# Side-chain recognition between a nanobody and an HNH nuclease domain-containing protein

The target is an HNH nuclease domain-containing protein from Rhodospirillales: MDERKLKPGDPKLLAISQQGRCFYCGEPVGAKATYDHFIPQCYGGIDDIANIVLSHRRCNILKGDRLPTPDEIDSFLTLRRNARLPVWPPILALADAEEGEEWIVVARAVAAEGGWKG

The starting nanobody is: QVQLVESGGGMVQPGGSLRLSCAASGFTISDYAMSWVRRAPGKGPEWVSTIYQGGDFIYYADSVKGRFTISRDNAKNTLYLQMNSLKPEDTALYYCARITFGGLFRENFSHWGQGTQVTVSS

Here is the predicted structure of the unmutated complex.
Amino acid sequence: MDERKLKPGDPKLLAISQQGRCFYCGEPVGAKATYDHFIPQCYGGIDDIANIVLSHRRCNILKGDRLPTPDEIDSFLTLRRNARLPVWPPILALADAEEGEEWIVVARAVAAEGGWKG
Amino acid sequence: QVQLVESGGGMVQPGGSLRLSCAASGFTISDYAMSWVRRAPGKGPEWVSTIYQGGDFIYYADSVKGRFTISRDNAKNTLYLQMNSLKPEDTALYYCARITFGGLFRENFSHWGQGTQVTVSS
């Protein structure tokens, strides 16, 4: 919403980390790339590079306001580790929660309260 | 071997302050993103704050934003958490952790220290 959290140069860092490809479909995005909140703002996702992926407008629209899937979380973490880019820590907690009781708690908090509440 | 040792906890009244320390050995903290995590009795772990390499990216849980400040001293290989305006809800065992991108809590179990207890009682 407010772009003051995305610094000059952040779009370039995202593009490099994703090799100019859409996070969701893997195809090149070109000049009309969009910036999608990995955790949607309606669930409390922050407006910061730590929570933003590069995508096509169409892929962003198709994703809508859903929470990321386990495979998408894994892909996100791999890209950020390889590019040494930050990850908004609630996304890391979702990775934990996929395999146990903590996932259920985190997912409920994210879905119900619009953010990470633990 | 990797070791993290937390200290600086104690008992304080609401509104008080504490500064937690996390002394790291077996690795260089400036090469990793570092976090504070807390666990209150009978509750699951709760992320508190993270500082990324270079110090340009710092994040806080909403519940502590504006009251807590994460920092580190690379020369001392030590992470800090300055906690101000403490509330009873901040009562917990506090741990520091490295970010490994395999998960925030699960991937750090082998490196958890005993933590440092913070008790805020009226």

Numbering runs sequentially along each chain, without an antibody scheme. All structures and binding outcomes here are computed rather than measured.

The site centers on a nonpolar stretch of the target, from loop residues Pro86 and Val87 into helical Pro89, Pro90 and Leu92, flanked by Asp48 and Asp96. Initially, the nanobody's CDR2 covers the loop, its framework Trp47 meets the helical prolines, and its CDR3 follows the helix.

## Tyr59 to Asp

Changing binder Tyr59 to Asp sharply decreases predicted affinity. This CDR2 tyrosine lies against target Ile46, Asp48, Ala50 and Pro86 and hydrogen-bonds to Asp48. The variant cannot be placed reliably, but aspartate probably sacrifices the ring's packing while bringing two negative charges together.

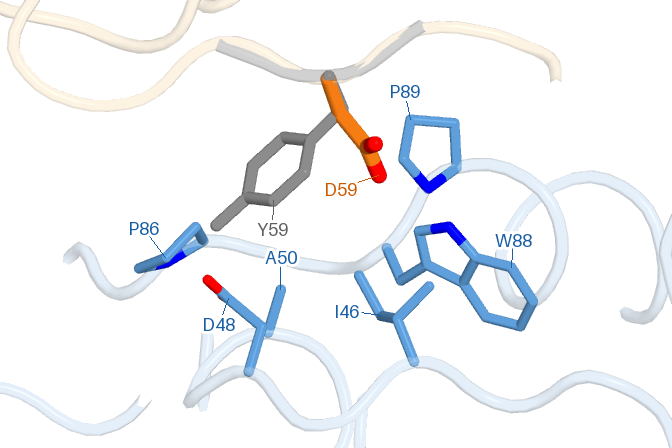
Tyr59 to Asp is overlaid on the earlier pose, with the old side chain gray, the new one orange and target residues, including Asp48 and Pro86, blue. Here and below, any dashes link polar atoms that lie close in one sampled model; the text goes by what most predictions agree on, which may be fewer bonds.

## Leu104 to Ser and Phe105 to Trp

With Leu104 changed to Ser and Phe105 to Trp, predicted binding is weaker. The original CDR3 residues touch target Leu92 and Ala93, respectively, and both backbones hydrogen-bond to Asp96. No dependable pose emerges, so lost hydrophobic surface and added bulk both remain possible causes.

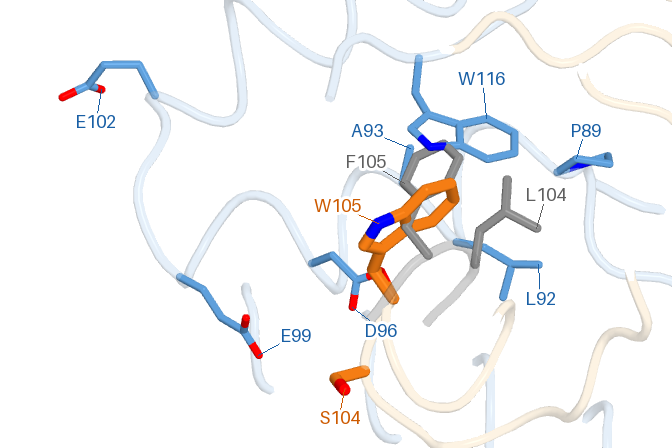
Leu104 to Ser and Phe105 to Trp appear with target Leu92, Ala93 and Asp96.

## Phe57 to Arg

The Phe57 to Arg variant is expected to bind more tightly than the starting design. In CDR2, phenylalanine contacts target Ile49 and Pro86. Arginine keeps Pro86 and forms a salt bridge with target Asp10, which apparently outweighs the nearby positive charge of Lys7. The pose shifts, separating binder Trp47 from target Trp116. Arg57 is carried forward.

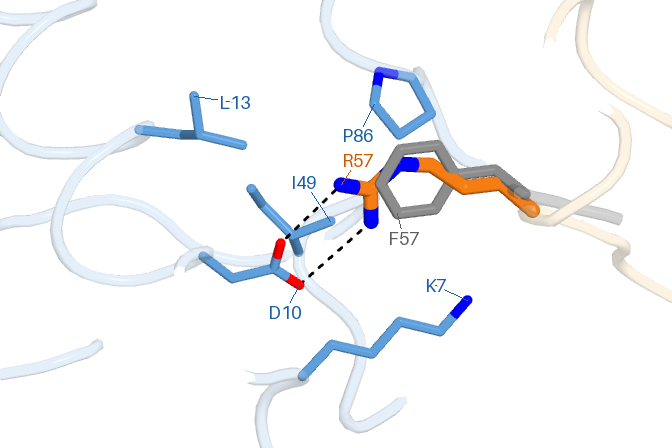
Phe57 to Arg is shown with target Lys7, Asp10, Ile49 and Pro86.

## Arg57 to Tyr and Leu104 to Phe

Changing Arg57 to Tyr and Leu104 to Phe is predicted to make the nanobody a looser partner. Tyrosine touches target Lys7, Ile49 and Pro86, but offers Asp10 a hydrogen bond in place of the salt bridge. As the pose shifts, binder position 104 loses its backbone hydrogen bond to target Asp96. Either loss could be responsible.

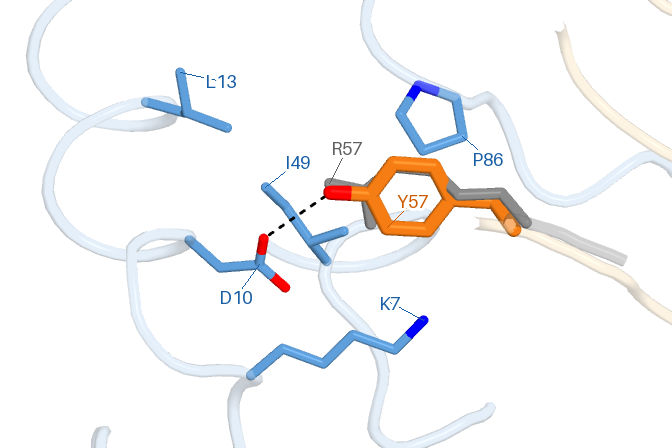
Arg57 to Tyr is shown with target Lys7, Asp10 and Pro86.

## Asp56 to Gly and Phe105 to Asp

The computed effect of Asp56 to Gly with Phe105 to Asp is a large reduction in binding. Beforehand, the binder's Asp56 backbone bonds to target Lys7, while Phe105 rests against target Ala93, Asp96 and Trp103. The variant's placement is uncertain. A carboxylate beside Asp96 is plausibly repelled, and glycine may also loosen CDR2.

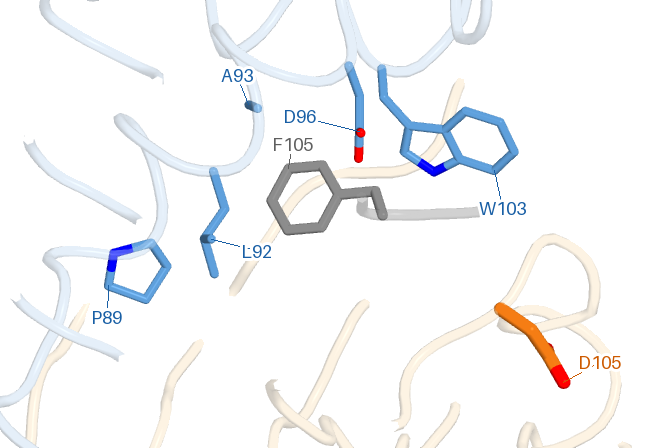
Phe105 to Asp is overlaid on the earlier pose near target Ala93, Asp96 and Trp103.

## Gln53 to Trp and Arg106 to Asn

Changing Gln53 to Trp and Arg106 to Asn increases predicted affinity. In CDR2, glutamine has no stable partner, whereas tryptophan lies against target Arg84, a favorable kind of pairing between an aromatic ring and a cation. Binder Arg106 only grazes target Asp96, while Asn106 bonds to it through the backbone. Binder Tyr52 also gains contact with target Val87. Both substitutions are carried forward.

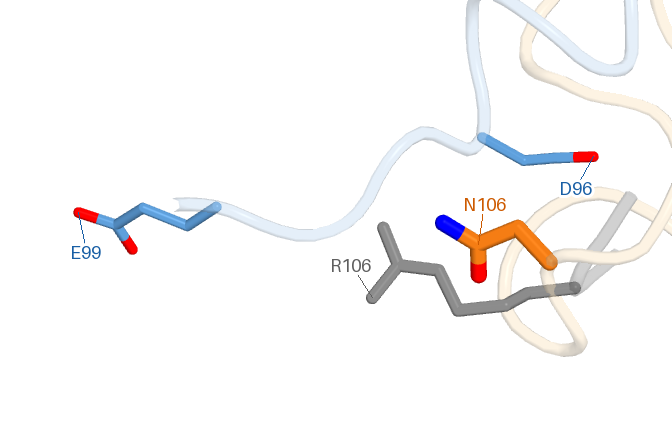
Arg106 to Asn appears with target Asp96 and Glu99.

## Arg57 to Tyr and Phe105 to Trp

Modelled binding after Arg57 to Tyr and Phe105 to Trp is much weaker. Tyrosine contacts target Ile49 and Pro86 but forfeits the Asp10 salt bridge. Binder Phe105 meets target Ala93 and Trp116 and makes a backbone bond to Asp96; in the shifted pose, tryptophan merely brushes the helix. The two costs cannot be separated.

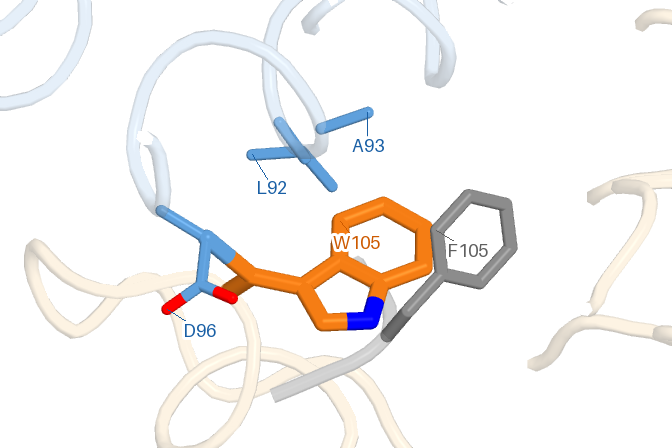
Phe105 to Trp is shown near target Leu92, Ala93 and Asp96, with the earlier binder overlaid on the new pose.

## Trp53 to Gln

The Trp53 to Gln variant is expected to bind far less tightly than the best design so far. Contact with target Arg84 disappears, binder Tyr52 leaves target Val87, and binder Phe101 loses its backbone bond to Arg81 and its contact with Leu92. This isolated reversal suggests that tryptophan supplies the gain seen alongside Asn106, perhaps partly by steadying its neighbors.

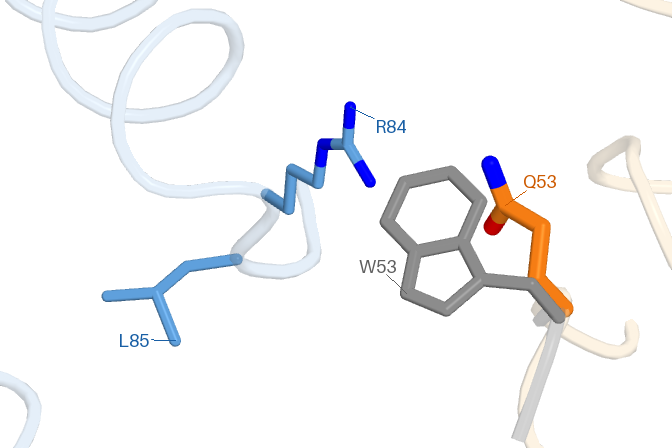
Trp53 to Gln appears with target Arg84 and Leu85.

## Phe101 to Ile and Asn106 to Arg

Changing Phe101 to Ile and Asn106 to Arg is predicted to give the target a tighter partner. In CDR3, phenylalanine contacts target Arg80, Arg81, Val87 and Leu92; the smaller isoleucine fits against Leu77, Arg81 and Val87. Position 106 exchanges its backbone bond to target Asp96 for a salt bridge with Asp74.

The pose shifts, and binder Leu104 leaves the helix. Framework Val37 and Pro45 now meet target Trp103, and Pro45 forms a backbone hydrogen bond with target Ile104. The gain may reflect this whole rearrangement, and both substitutions are carried forward.

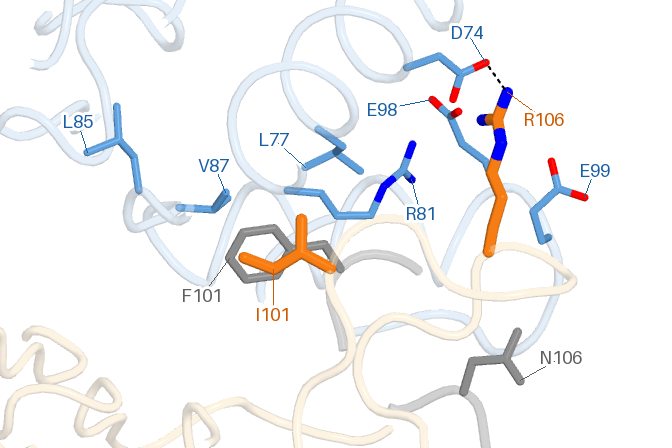
Phe101 to Ile and Asn106 to Arg appear with target Asp74, Leu77, Arg81 and Val87.

## Ile99 to Tyr and Ile101 to Val

The modelled effect of Ile99 to Tyr with Ile101 to Val is a steep reduction in binding. Tyrosine preserves contact with target Leu92, but valine touches only Arg80 instead of Leu77, Arg81 and Val87. Binder Phe105 gains contacts in the shifted pose, while Val37 and Pro45 lose theirs. Enlarging one side chain and shortening the other may disturb how CDR3 sits.

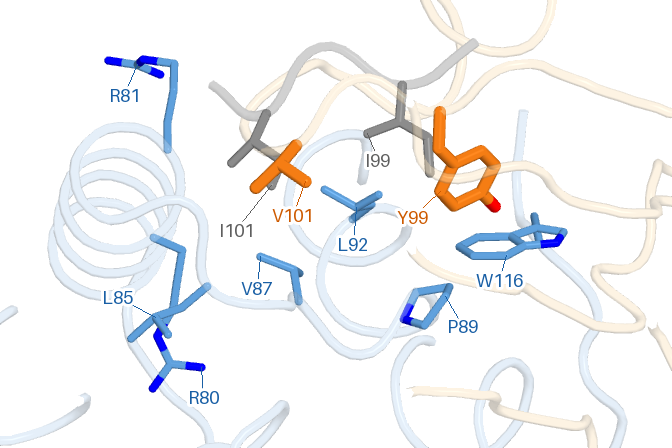
Ile99 to Tyr and Ile101 to Val appear with target Arg80, Arg81, Val87 and Leu92.

## Ile101 to Tyr

Changing binder Ile101 to Tyr decreases predicted affinity. Tyrosine retains target Arg81 and Val87, adds Arg80 and hydrogen-bonds to the Leu85 backbone, but loses Leu77. A compact aliphatic fit seems to be worth more here than an extra polar bond.

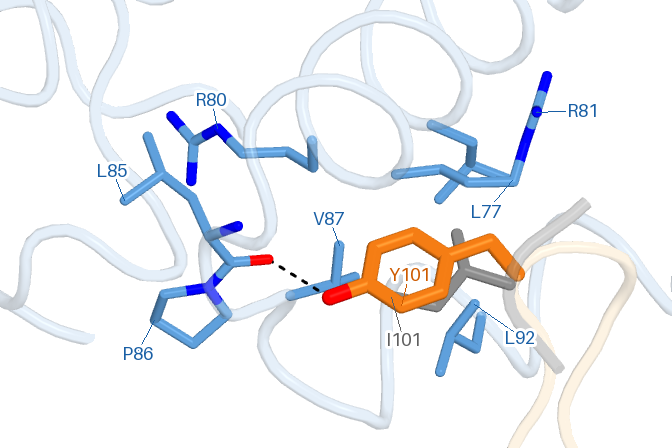
Ile101 to Tyr is shown near target Leu77, Arg81, Leu85 and Val87, with the earlier binder overlaid on the new pose.

## Ser30 to Gly and Trp53 to Gln

Predicted binding after Ser30 to Gly and Trp53 to Gln is much weaker. Neither residue at CDR1 position 30 has a lasting target contact. Removing tryptophan gives up target Arg84 and Leu85, and binder Asp31 loses its backbone bond to Arg84. Given the earlier single substitution, position 53 is the likelier cause.

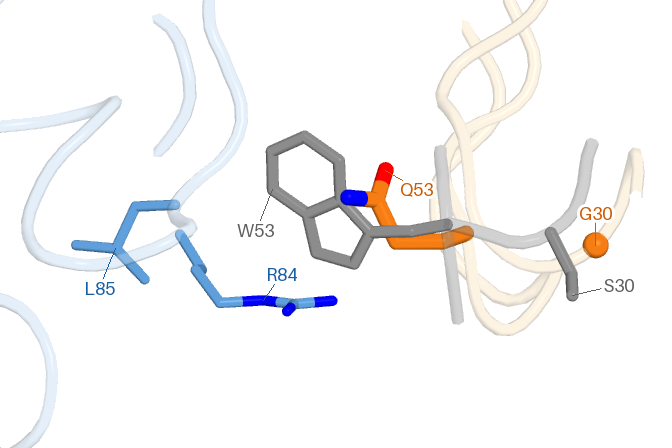
Ser30 to Gly and Trp53 to Gln appear with target Arg84 and Leu85.

## Phe109 to Arg

The Phe109 to Arg variant is expected to bind far less tightly than the best design so far. This CDR3 phenylalanine sits against target Leu92, Ala93 and Trp103, with its backbone bonded to Asp96. Arginine forms a salt bridge with Asp96, but the pose shifts and binder Pro45 and Glu46 lose interactions with target Ile104. The charge pair apparently cannot replace the nonpolar packing.

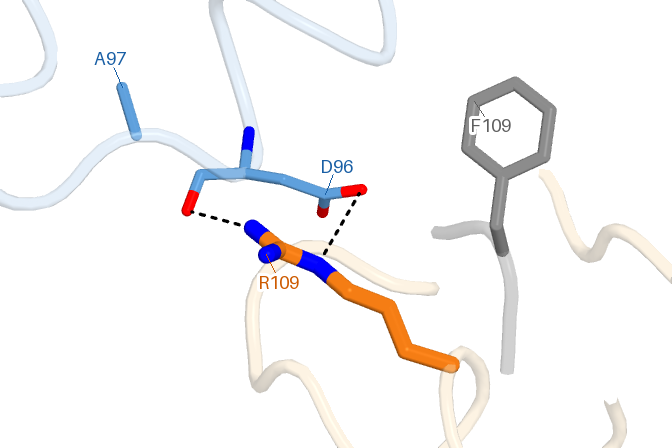
Phe109 to Arg is shown near target Asp96 and Ala97, with the earlier binder overlaid on the new pose.

## Asn108 to Leu and Phe109 to Lys

Changing Asn108 to Leu and Phe109 to Lys is predicted to make a much looser partner. Asparagine hydrogen-bonds to target Asp96 through both side chain and backbone, next to the phenylalanine's nonpolar contacts. Neither replacement holds on to the target. Binder Leu104 and Phe105 engage the helix in the shifted pose, seemingly without making up the loss.

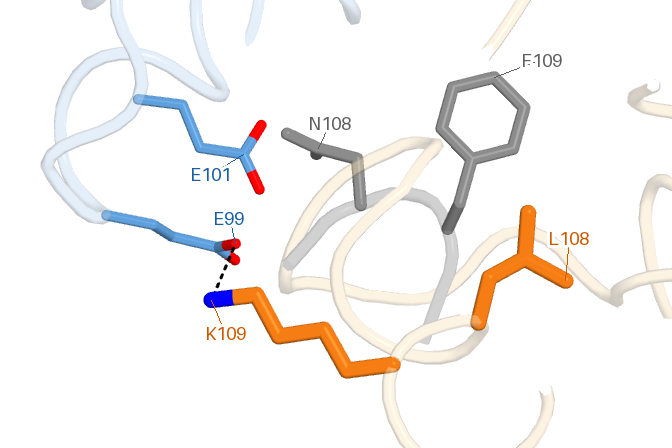
Asn108 to Leu and Phe109 to Lys appear near target Glu99 and Glu101, with the earlier binder overlaid on the new pose.

## Gly102 to Trp

The computed effect of binder Gly102 to Trp is a large reduction in binding. The glycine backbone hydrogen-bonds to target Arg81, which tryptophan only skims. A bulky side chain may prevent this part of CDR3 from adopting the shape that bond requires.

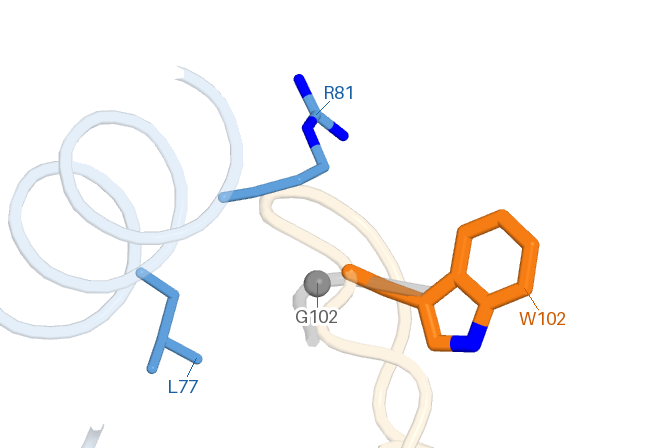
Gly102 to Trp appears with target Leu77 and Arg81.

## Glu107 to Pro

Changing binder Glu107 to Pro greatly decreases predicted affinity. Glutamate scarcely reaches target Asp96 and proline has no stable contact, so direct interactions explain little. Proline's constrained backbone may redirect CDR3, since the pose shifts and binder Val37 and Pro45 lose their hold on the target loop bearing Trp103 and Ile104.

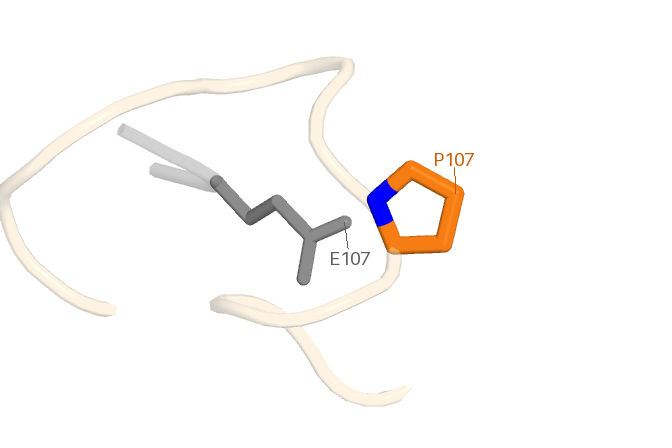
Glu107 to Pro is shown with the earlier binder overlaid on the new pose and no target residue close enough to draw.

## What the target favors

The best design overall differs from the start by Gln53 to Trp, Phe57 to Arg and Phe101 to Ile, with position 106 back at arginine. It is predicted to bind far more tightly than the starting nanobody.

Its sequence is: QVQLVESGGGMVQPGGSLRLSCAASGFTISDYAMSWVRRAPGKGPEWVSTIYWGGDRIYYADSVKGRFTISRDNAKNTLYLQMNSLKPEDTALYYCARITIGGLFRENFSHWGQGTQVTVSS

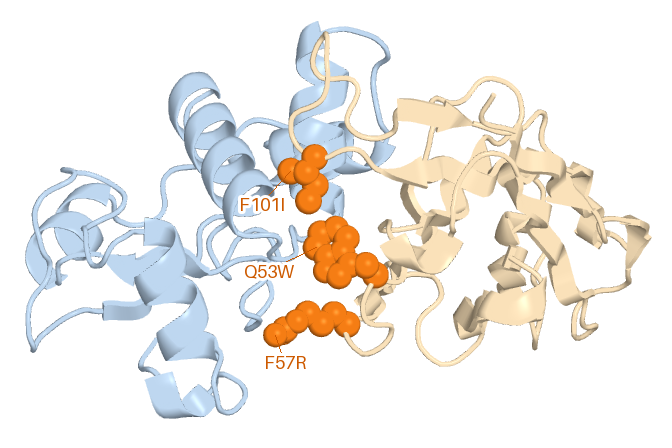
The final complex shows the target in pale blue and the binder in pale orange, with side chains that differ from the start as orange spheres.

In CDR2, the predictions favor tryptophan at 53 against target Arg84 and Leu85, arginine at 57 beside Asp10, and tyrosine at 59 spanning Asp48 and Pro86. Binder Trp47 and Tyr52 cover the proline-rich center, although no variant tests them.

In CDR3, they favor isoleucine at 101 against target Leu77 and Val87, glycine at 102 beside Arg81, and phenylalanine at 109 against Leu92 and Trp103. Binder Ile99, Arg106 and Asn108 meet target Leu92, Asp74 and Asp96, respectively, but their support comes only from paired substitutions.

The predictions disfavor charges in place of the rings at 59 and 109, bulk at 102 and proline at 107. An added hydrogen bond or salt bridge does not guarantee a gain when packing is lost, and every variant that pulls the framework away from target Trp103 or Ile104 is predicted to bind much more weakly.